A nanobody against the coral snake toxin 3FTx-2

The starting design is a nanobody (VHH) that lies against three-finger toxin 3FTx-2 from Micrurus corallinus, using all three CDRs and part of its framework. All structures and binding effects here are computed, and none has been measured.

Target sequence: ANTLFCDNSNVPSIRTRKRCLKNQKLCYKMTFFTPGFGWTQIKGCIHRCPESTPNEKYQCCSTDNCI

Starting nanobody: QVQLVESGGGLVQPGGSLRLSCAASGFTSSTIFETWVRQAPGKGPEWIATIDDDGGTAYADSTKGRFTISRDNAKNTLYLQMTSLKPEDTALYYCARVVYDERIGRHRFYRGPGTQVTVSS

A model of the two together, with the target as the first chain:
Amino acid sequence: ANTLFCDNSNVPSIRTRKRCLKNQKLCYKMTFFTPGFGWTQIKGCIHRCPESTPNEKYQCCSTDNCI
Amino acid sequence: QVQLVESGGGLVQPGGSLRLSCAASGFTSSTIFETWVRQAPGKGPEWIATIDDDGGTAYADSTKGRFTISRDNAKNTLYLQMTSLKPEDTALYYCARVVYDERIGRHRFYRGPGTQVTVSS
């Protein structure tokens, strides 16, 4: 079985590549609003793509480093 | 319950140094990153520095070279070492953390109440 690889970004200026766990079949990008900062984004591996809310936007995809 | 509590603030003269601490308790979720933010009177929050779970760091231009973020995982404590302090560094400093909450499958943001730093003659 193929292991998914995703971009992993915990801060806009810090970026790495992450080997996903077996149950994590998606790469995600989550954008959230922080008062005073504006919009911040995080990238990584995830099992299931959460529904977006007005303050937390999720985008997911299923191929290596797709986001 | 999860809690972040800052300490180490106070009154200091220009050019001085302070070390802020942020003690964390009650967190069982995976931490994505930890950060320091400050808010001066009459201004919005200003990001200062971030450290991620791999130890990578990033700093705001306004404090680069003067402030250092670090973490002691054994004590579950985040630090901000501040040097060459200026009157414009006067602000409420608070720590914050983003975790992935496995129970709900979503990220969560937490922030402490802050510790006051006043740089004045």
């Amino acid at each position: 079985a193929n292991t998914l690889f995703c971009d992993n970004s915990n801060v806009p200026s810090i970026r790495t590549r992450k080997r996903c766990l077996k149950n994590q079949k998606l790469c995600y990008k989550m954008t959230f609003f922080t008062p005073g900062f504006g919009w911040t984004q995080i990238k990584g591996c995830i099992h299931r793509c959460p529904e977006s809310t007005p303050n937390e936007k999720y985008q997911c995809c299923s191929t290596d480093n797709c986001i | 319950q999860v809690q972040l509590v800052e300490s180490g603030g106070g009154l200091v003269q220009p050019g001085g140094s302070l070390r802020l601490s942020c003690a964390a308790s009650g967190f069982t979720s995976s931490t994505i990153f930890e950060t320091w933010v400050r808010q001066a009177p009459g201004k919005g929050p200003e990001w200062i520095a971030t450290i991620d779970d791999d130890g990578g760091t990033a700093y705001a231009d306004s404090t680069k070279g003067r402030f250092t973020i670090s973490r002691d995982n054994a004590k579950n404590t985040l630090y901000l070492q501040m040097t060459s302090l200026k009157p414009e560094d006067t602000a409420l400093y608070y720590c914050a953390r983003v975790v992935y909450d496995e129970r709900i499958g979503r990220h969560r943001f937490y922030r402490g109440p802050g510790t006051q730093v006043t740089v004045s003659s």

Numbering is sequential along each chain, without an antibody scheme. In CDR3, His107 rests against target Tyr28, Met30 and Ile42 and hydrogen-bonds to target Tyr28 and Tyr58. Beside it, Arg106 forms a salt bridge with target Glu56, while binder Val98, Tyr100 and Phe109 cover the toxin's Phe32, Ile46 and Thr34, respectively. CDR1 and CDR2 meet the target loop carrying Asn10, Val11 and Ile14, and framework residues Val37, Pro45 and Trp47 lie against target Gly36 and Phe37. Each trial modifies the parent, meaning the best design so far, and all replacements are in the binder.

The first trial, T57W, leaves the ranking essentially unchanged. Thr57 in CDR2 only grazes target Ile14, and the much larger tryptophan does little more, brushing Val11 and Ile14. New contacts elsewhere, including a salt bridge from binder Asp54 to target Lys18, bring no net benefit, and the parent stays.

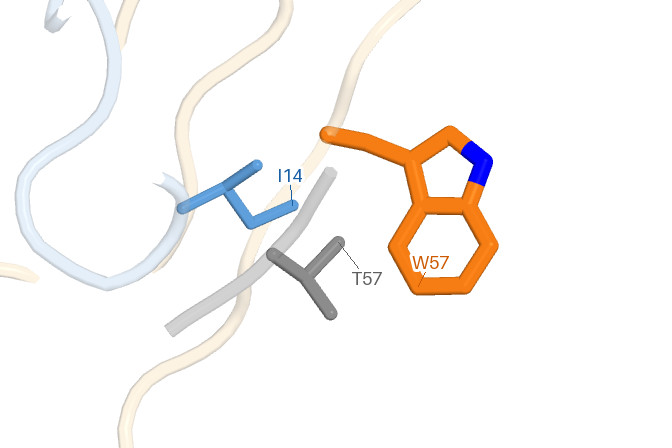
T57W beside target Ile14, with the old side chain in gray, the new one in orange and the target in blue. The close-ups each come from a single predicted structure, whose polar contacts are dashed; the text goes by what most predictions agree on, which may be fewer bonds.

D54L is also neutral by the score and is not kept. Asp54 is at the limit of contact with target Asn8 and Thr16, whereas leucine settles against Asn8 and Lys18. CDR2 gains other contacts, but binder Arg106 comes away from target Pro50, so gains and losses may cancel.

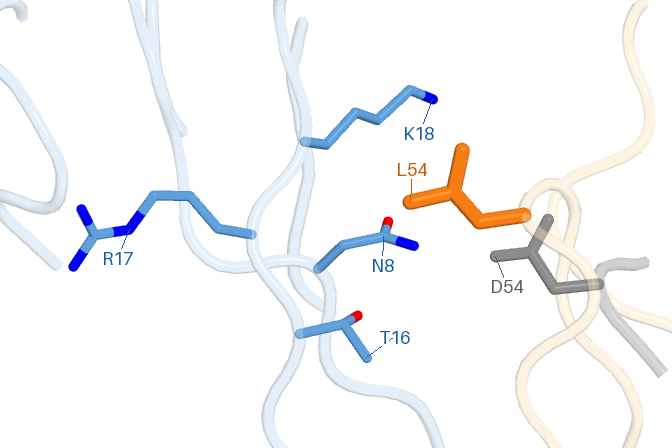
D54L with target Asn8, Thr16, Arg17 and Lys18.

R106N is predicted to weaken binding. The arginine lies along target Pro50, hydrogen-bonds to the backbone of Glu51 and pairs with Glu56. The variant cannot be placed reliably, so its contacts are unknown, but a short, neutral amide cannot form the salt bridge and probably lacks the reach for the rest. Arg106 stays.

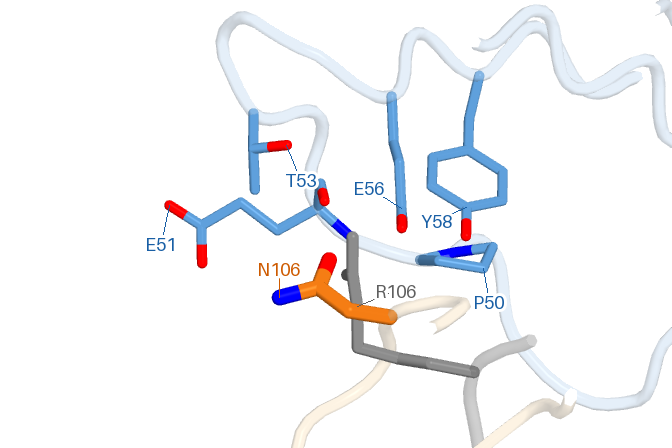
R106N with target Pro50, Glu51, Thr53, Glu56 and Tyr58.

Together, T57V and A58W rank lower than the parent and are dropped. Both original residues face target Ile14, Thr57 loosely and Ala58 closely. No dependable pose emerges for the variant. An indole may be too large for the space alanine occupies, although its effect cannot be separated from the valine's.

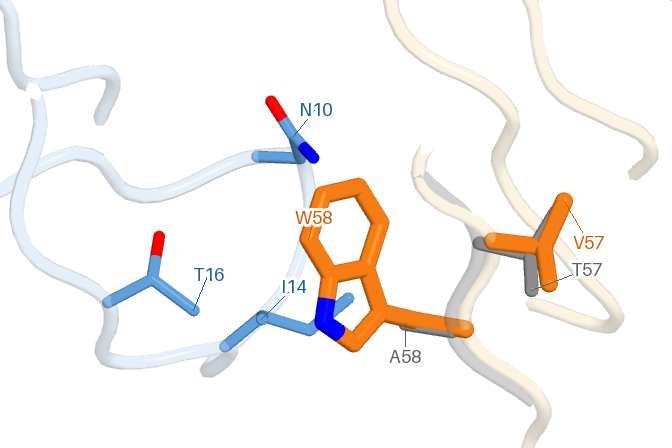
T57V and A58W with target Asn10, Ile14 and Thr16, the old binder superimposed on the new pose.

Y100F is predicted to strengthen binding, and this design becomes the parent. The CDR3 ring sits against target Ile46 both before and after, so the contacts alone do not explain the gain. Plausibly an aliphatic partner has no use for the hydroxyl, which is costly to shield from water without a hydrogen bond in return.

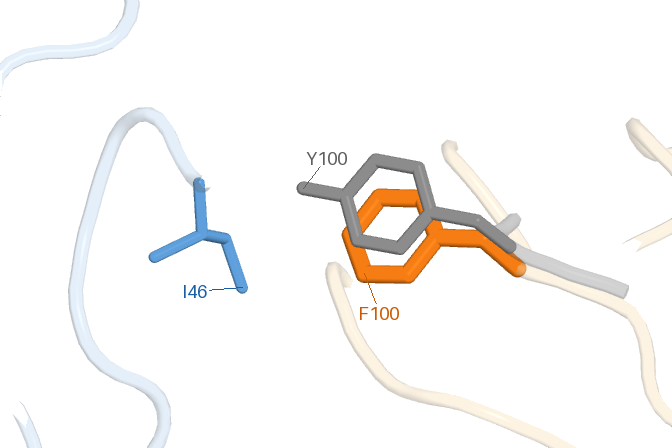
Y100F with target Ile46.

Pairing T50F with G56L makes no appreciable difference to the score. In this parent, Thr50 and Gly56 only skim target Val11 and Ile14, respectively. Phe50 instead leans on target Ser13, and Leu56 just reaches Thr16. The framework gains contact with target Thr40 and Phe37, while binder His107 loses its packing against target Tyr58. Neither replacement is carried forward.

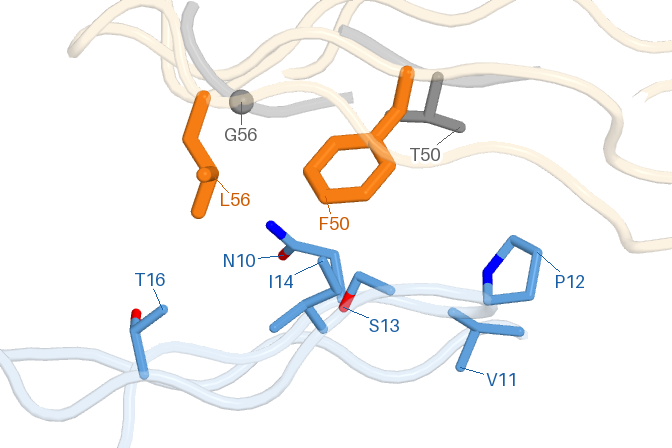
T50F and G56L with target Asn10, Val11, Pro12, Ser13, Ile14 and Thr16.

V98W with H107W is strongly disfavored by the calculation. Val98 makes only glancing contact with target Phe32 and Ile42, but His107 is closely fitted among Tyr28, Met30, Ile42 and Tyr58, with hydrogen bonds to both tyrosines. The variant has no trustworthy pose. Two indoles may overcrowd this face of the target's strands, though neither can be blamed individually, and the parent stands.

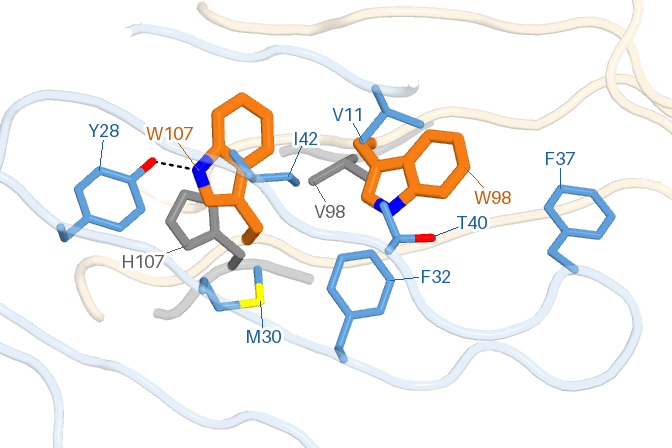
V98W and H107W with target Val11, Tyr28, Met30, Phe32, Phe37, Thr40 and Ile42.

The combination of G56M and T57M ranks higher, and both enter the parent. Met56 lies against target Ile14, which glycine scarcely reached, while Met57 stays peripheral, brushing Val11 as well as Ile14. Binder Thr50 gains contact with target Pro12, and binder Ala58 leaves Ile14. Flexible, nonpolar side chains seem a reasonable match for this hydrophobic stretch of loop, but this trial does not say which matters more.

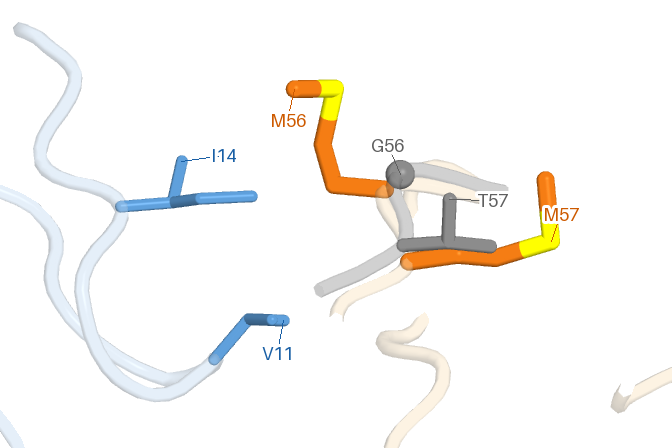
G56M and T57M with target Val11 and Ile14.

I32Y with G105Y is computed to be unfavorable and is set aside. Where Ile32 touched target Asn10, Tyr32 meets Ile42 and hydrogen-bonds to Asn8, Tyr28 and the backbone of Lys43. Gly105 hardly reached target Pro50, whereas Tyr105 covers Ile46, Arg48 and Pro50 and bonds to the backbone of His47 and Arg48. However, framework Val37 and Pro45 lose target Phe37 and Gly36. The tyrosines may gain their contacts at the expense of the overall fit.

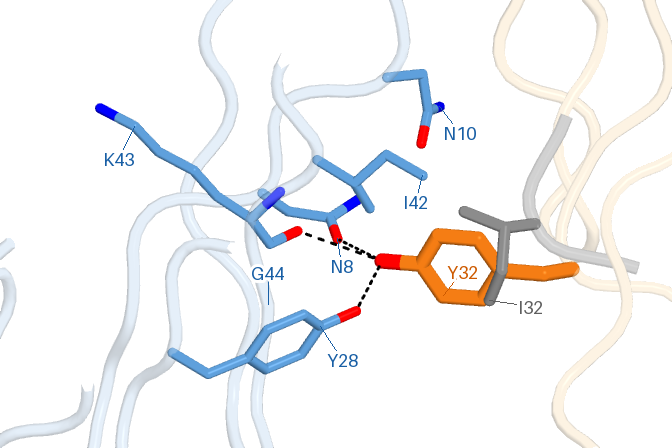
I32Y with target Asn8, Asn10, Tyr28, Ile42, Lys43 and Gly44.

H107M is inferior by the score. Methionine still lies against target Tyr28, Met30 and Tyr58, trading Ile42 for Pro50, but the hydrogen bonds to the tyrosines are gone. The nanobody shifts, and its Ile32, Val37 and Pro45 lose their contacts with target Asn10, Phe37 and Gly36. Hydrophobic packing alone appears insufficient at this site, and histidine is retained.

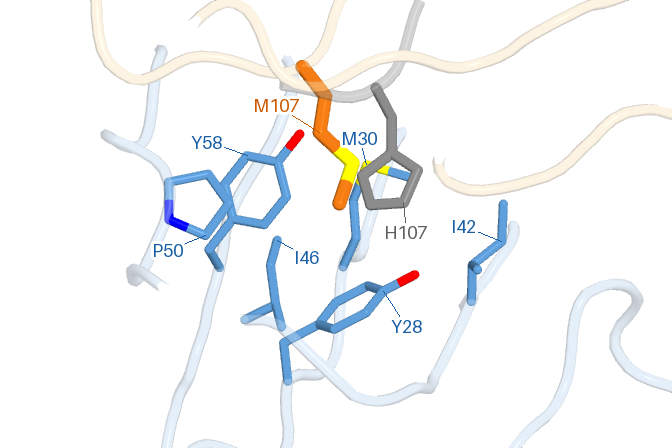
H107M with target Tyr28, Met30, Ile42, Ile46, Pro50 and Tyr58.

The reversion M57T ranks slightly lower, so Met57 remains. Either side chain only grazes target Val11 and Ile14, but with threonine the neighboring Met56 no longer rests on Ile14. Position 57 may therefore act indirectly, through the way CDR2 sits. The salt bridge from binder Asp54 to target Lys18 appears again, still without a net gain.

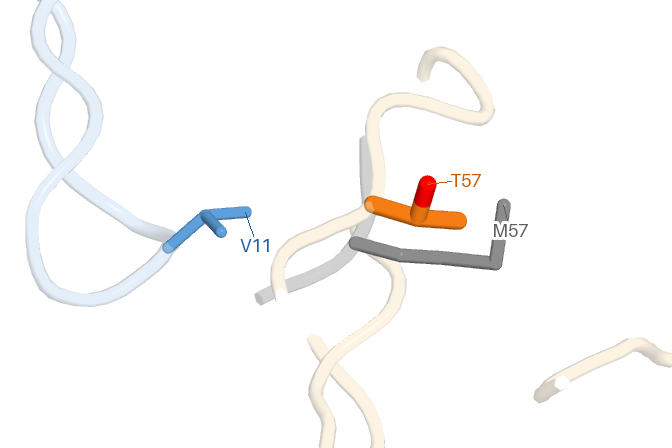
M57T with target Val11.

T50Y with H107W is predicted to weaken binding greatly, and both are discarded. Thr50 lay against target Val11 and Pro12; Tyr50 spans Val11, Ile14 and Thr16, hydrogen-bonding to Thr16 and the backbone of Asn8. Trp107 keeps a hydrogen bond to target Tyr58 and reaches Phe32 and Glu56, but loses the bond to Tyr28 and the contact with Ile42. The binder moves, with the same losses at Ile32, Val37 and Pro45 as in H107M. That resemblance casts suspicion on position 107, although Tyr50 may contribute.

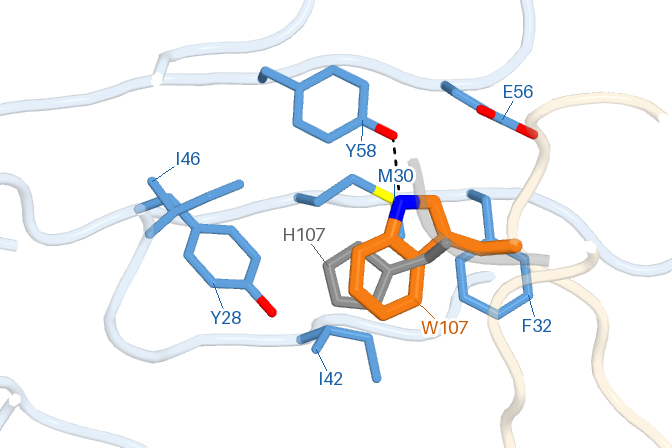
H107W with target Tyr28, Met30, Phe32, Ile42, Ile46, Glu56 and Tyr58.

M56N is favored by the calculation and joins the parent. Methionine lay against target Ile14, and the shorter asparagine contacts both Val11 and Ile14, with no new hydrogen bond to the target. This suggests that position 56 does not need a hydrophobic residue. A compact amide may fit the loop better while tolerating partial exposure to water.

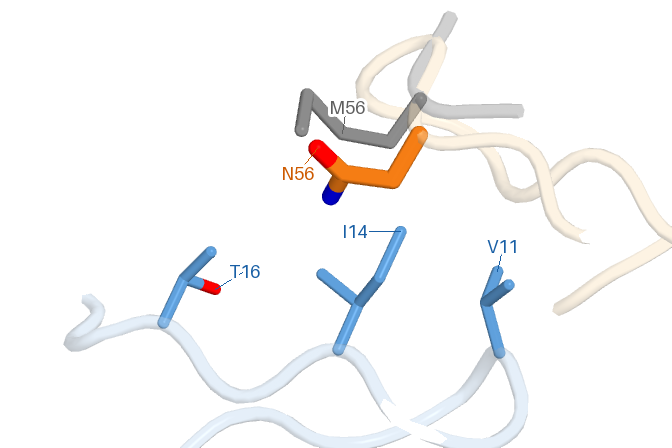
M56N with target Val11, Ile14 and Thr16.

F33Y with M57W is slightly superior by the score, and both are kept. Phe33 touched target Asn10 and Ile42, whereas Tyr33 retains only Ile42. Trp57, like methionine, just skims target Val11 and Ile14. Binder Ile32 and Thr50 also lose contact with target Asn10 and Val11, respectively. The contacts do not account for the small gain, and neither replacement can claim it alone.

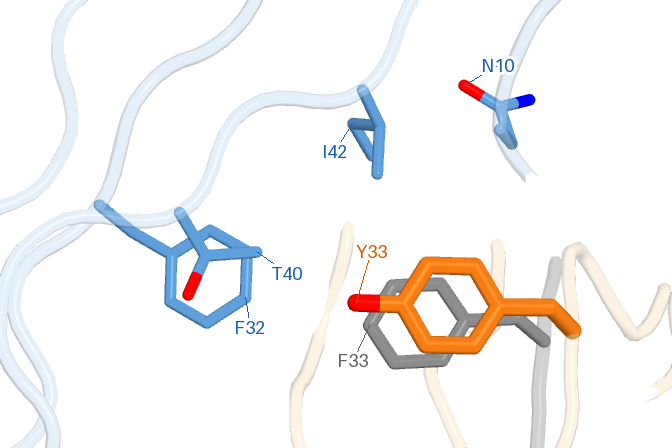
F33Y with target Asn10, Phe32, Thr40 and Ile42.

The best design overall carries F33Y, G56N, T57W and Y100F relative to the start. It ranks far higher than the starting nanobody, and its interface is predicted with moderate confidence.

Final nanobody: QVQLVESGGGLVQPGGSLRLSCAASGFTSSTIYETWVRQAPGKGPEWIATIDDDGNWAYADSTKGRFTISRDNAKNTLYLQMTSLKPEDTALYYCARVVFDERIGRHRFYRGPGTQVTVSS

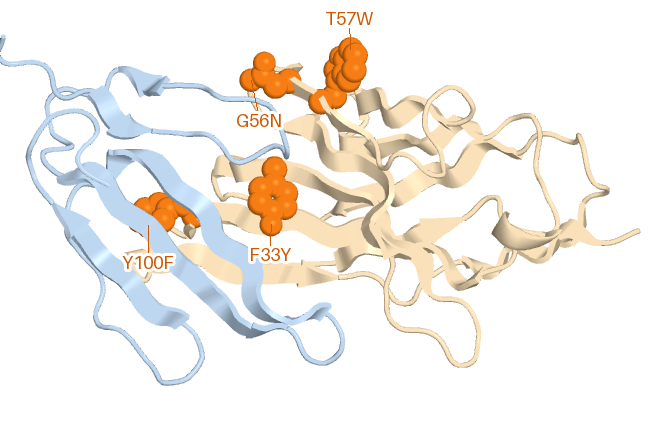
The whole final complex, with the target in pale blue, the binder in pale orange and side chains that differ from the start as orange spheres.

Against this toxin, the predictions favor a binder anchored by CDR3. Position 107 is best served by histidine, which combines packing with hydrogen bonds to target Tyr28 and Tyr58. Position 106 calls for a long, positive side chain that reaches target Glu56, and at position 100 phenylalanine is preferred to tyrosine against target Ile46. Around this core, the best design keeps Phe109 on target Phe32 and Thr34, an aromatic ring at 33 on target Ile42, and framework Val37 and Pro45 on the target's Gly36 and Phe37 patch. In CDR2, the calculation prefers asparagine at 56 beside target Ile14 and tolerates a large residue at the peripheral position 57.

The predictions argue against removing the charge and reach at 106 or the hydrogen bonding at 107. They also suggest caution with bulky aromatics at binder positions 32, 58, 98 and 105, although those were tried only in pairs. Extra local contacts are a poor guide here, especially when they come with the framework lifting away from target Gly36 and Phe37.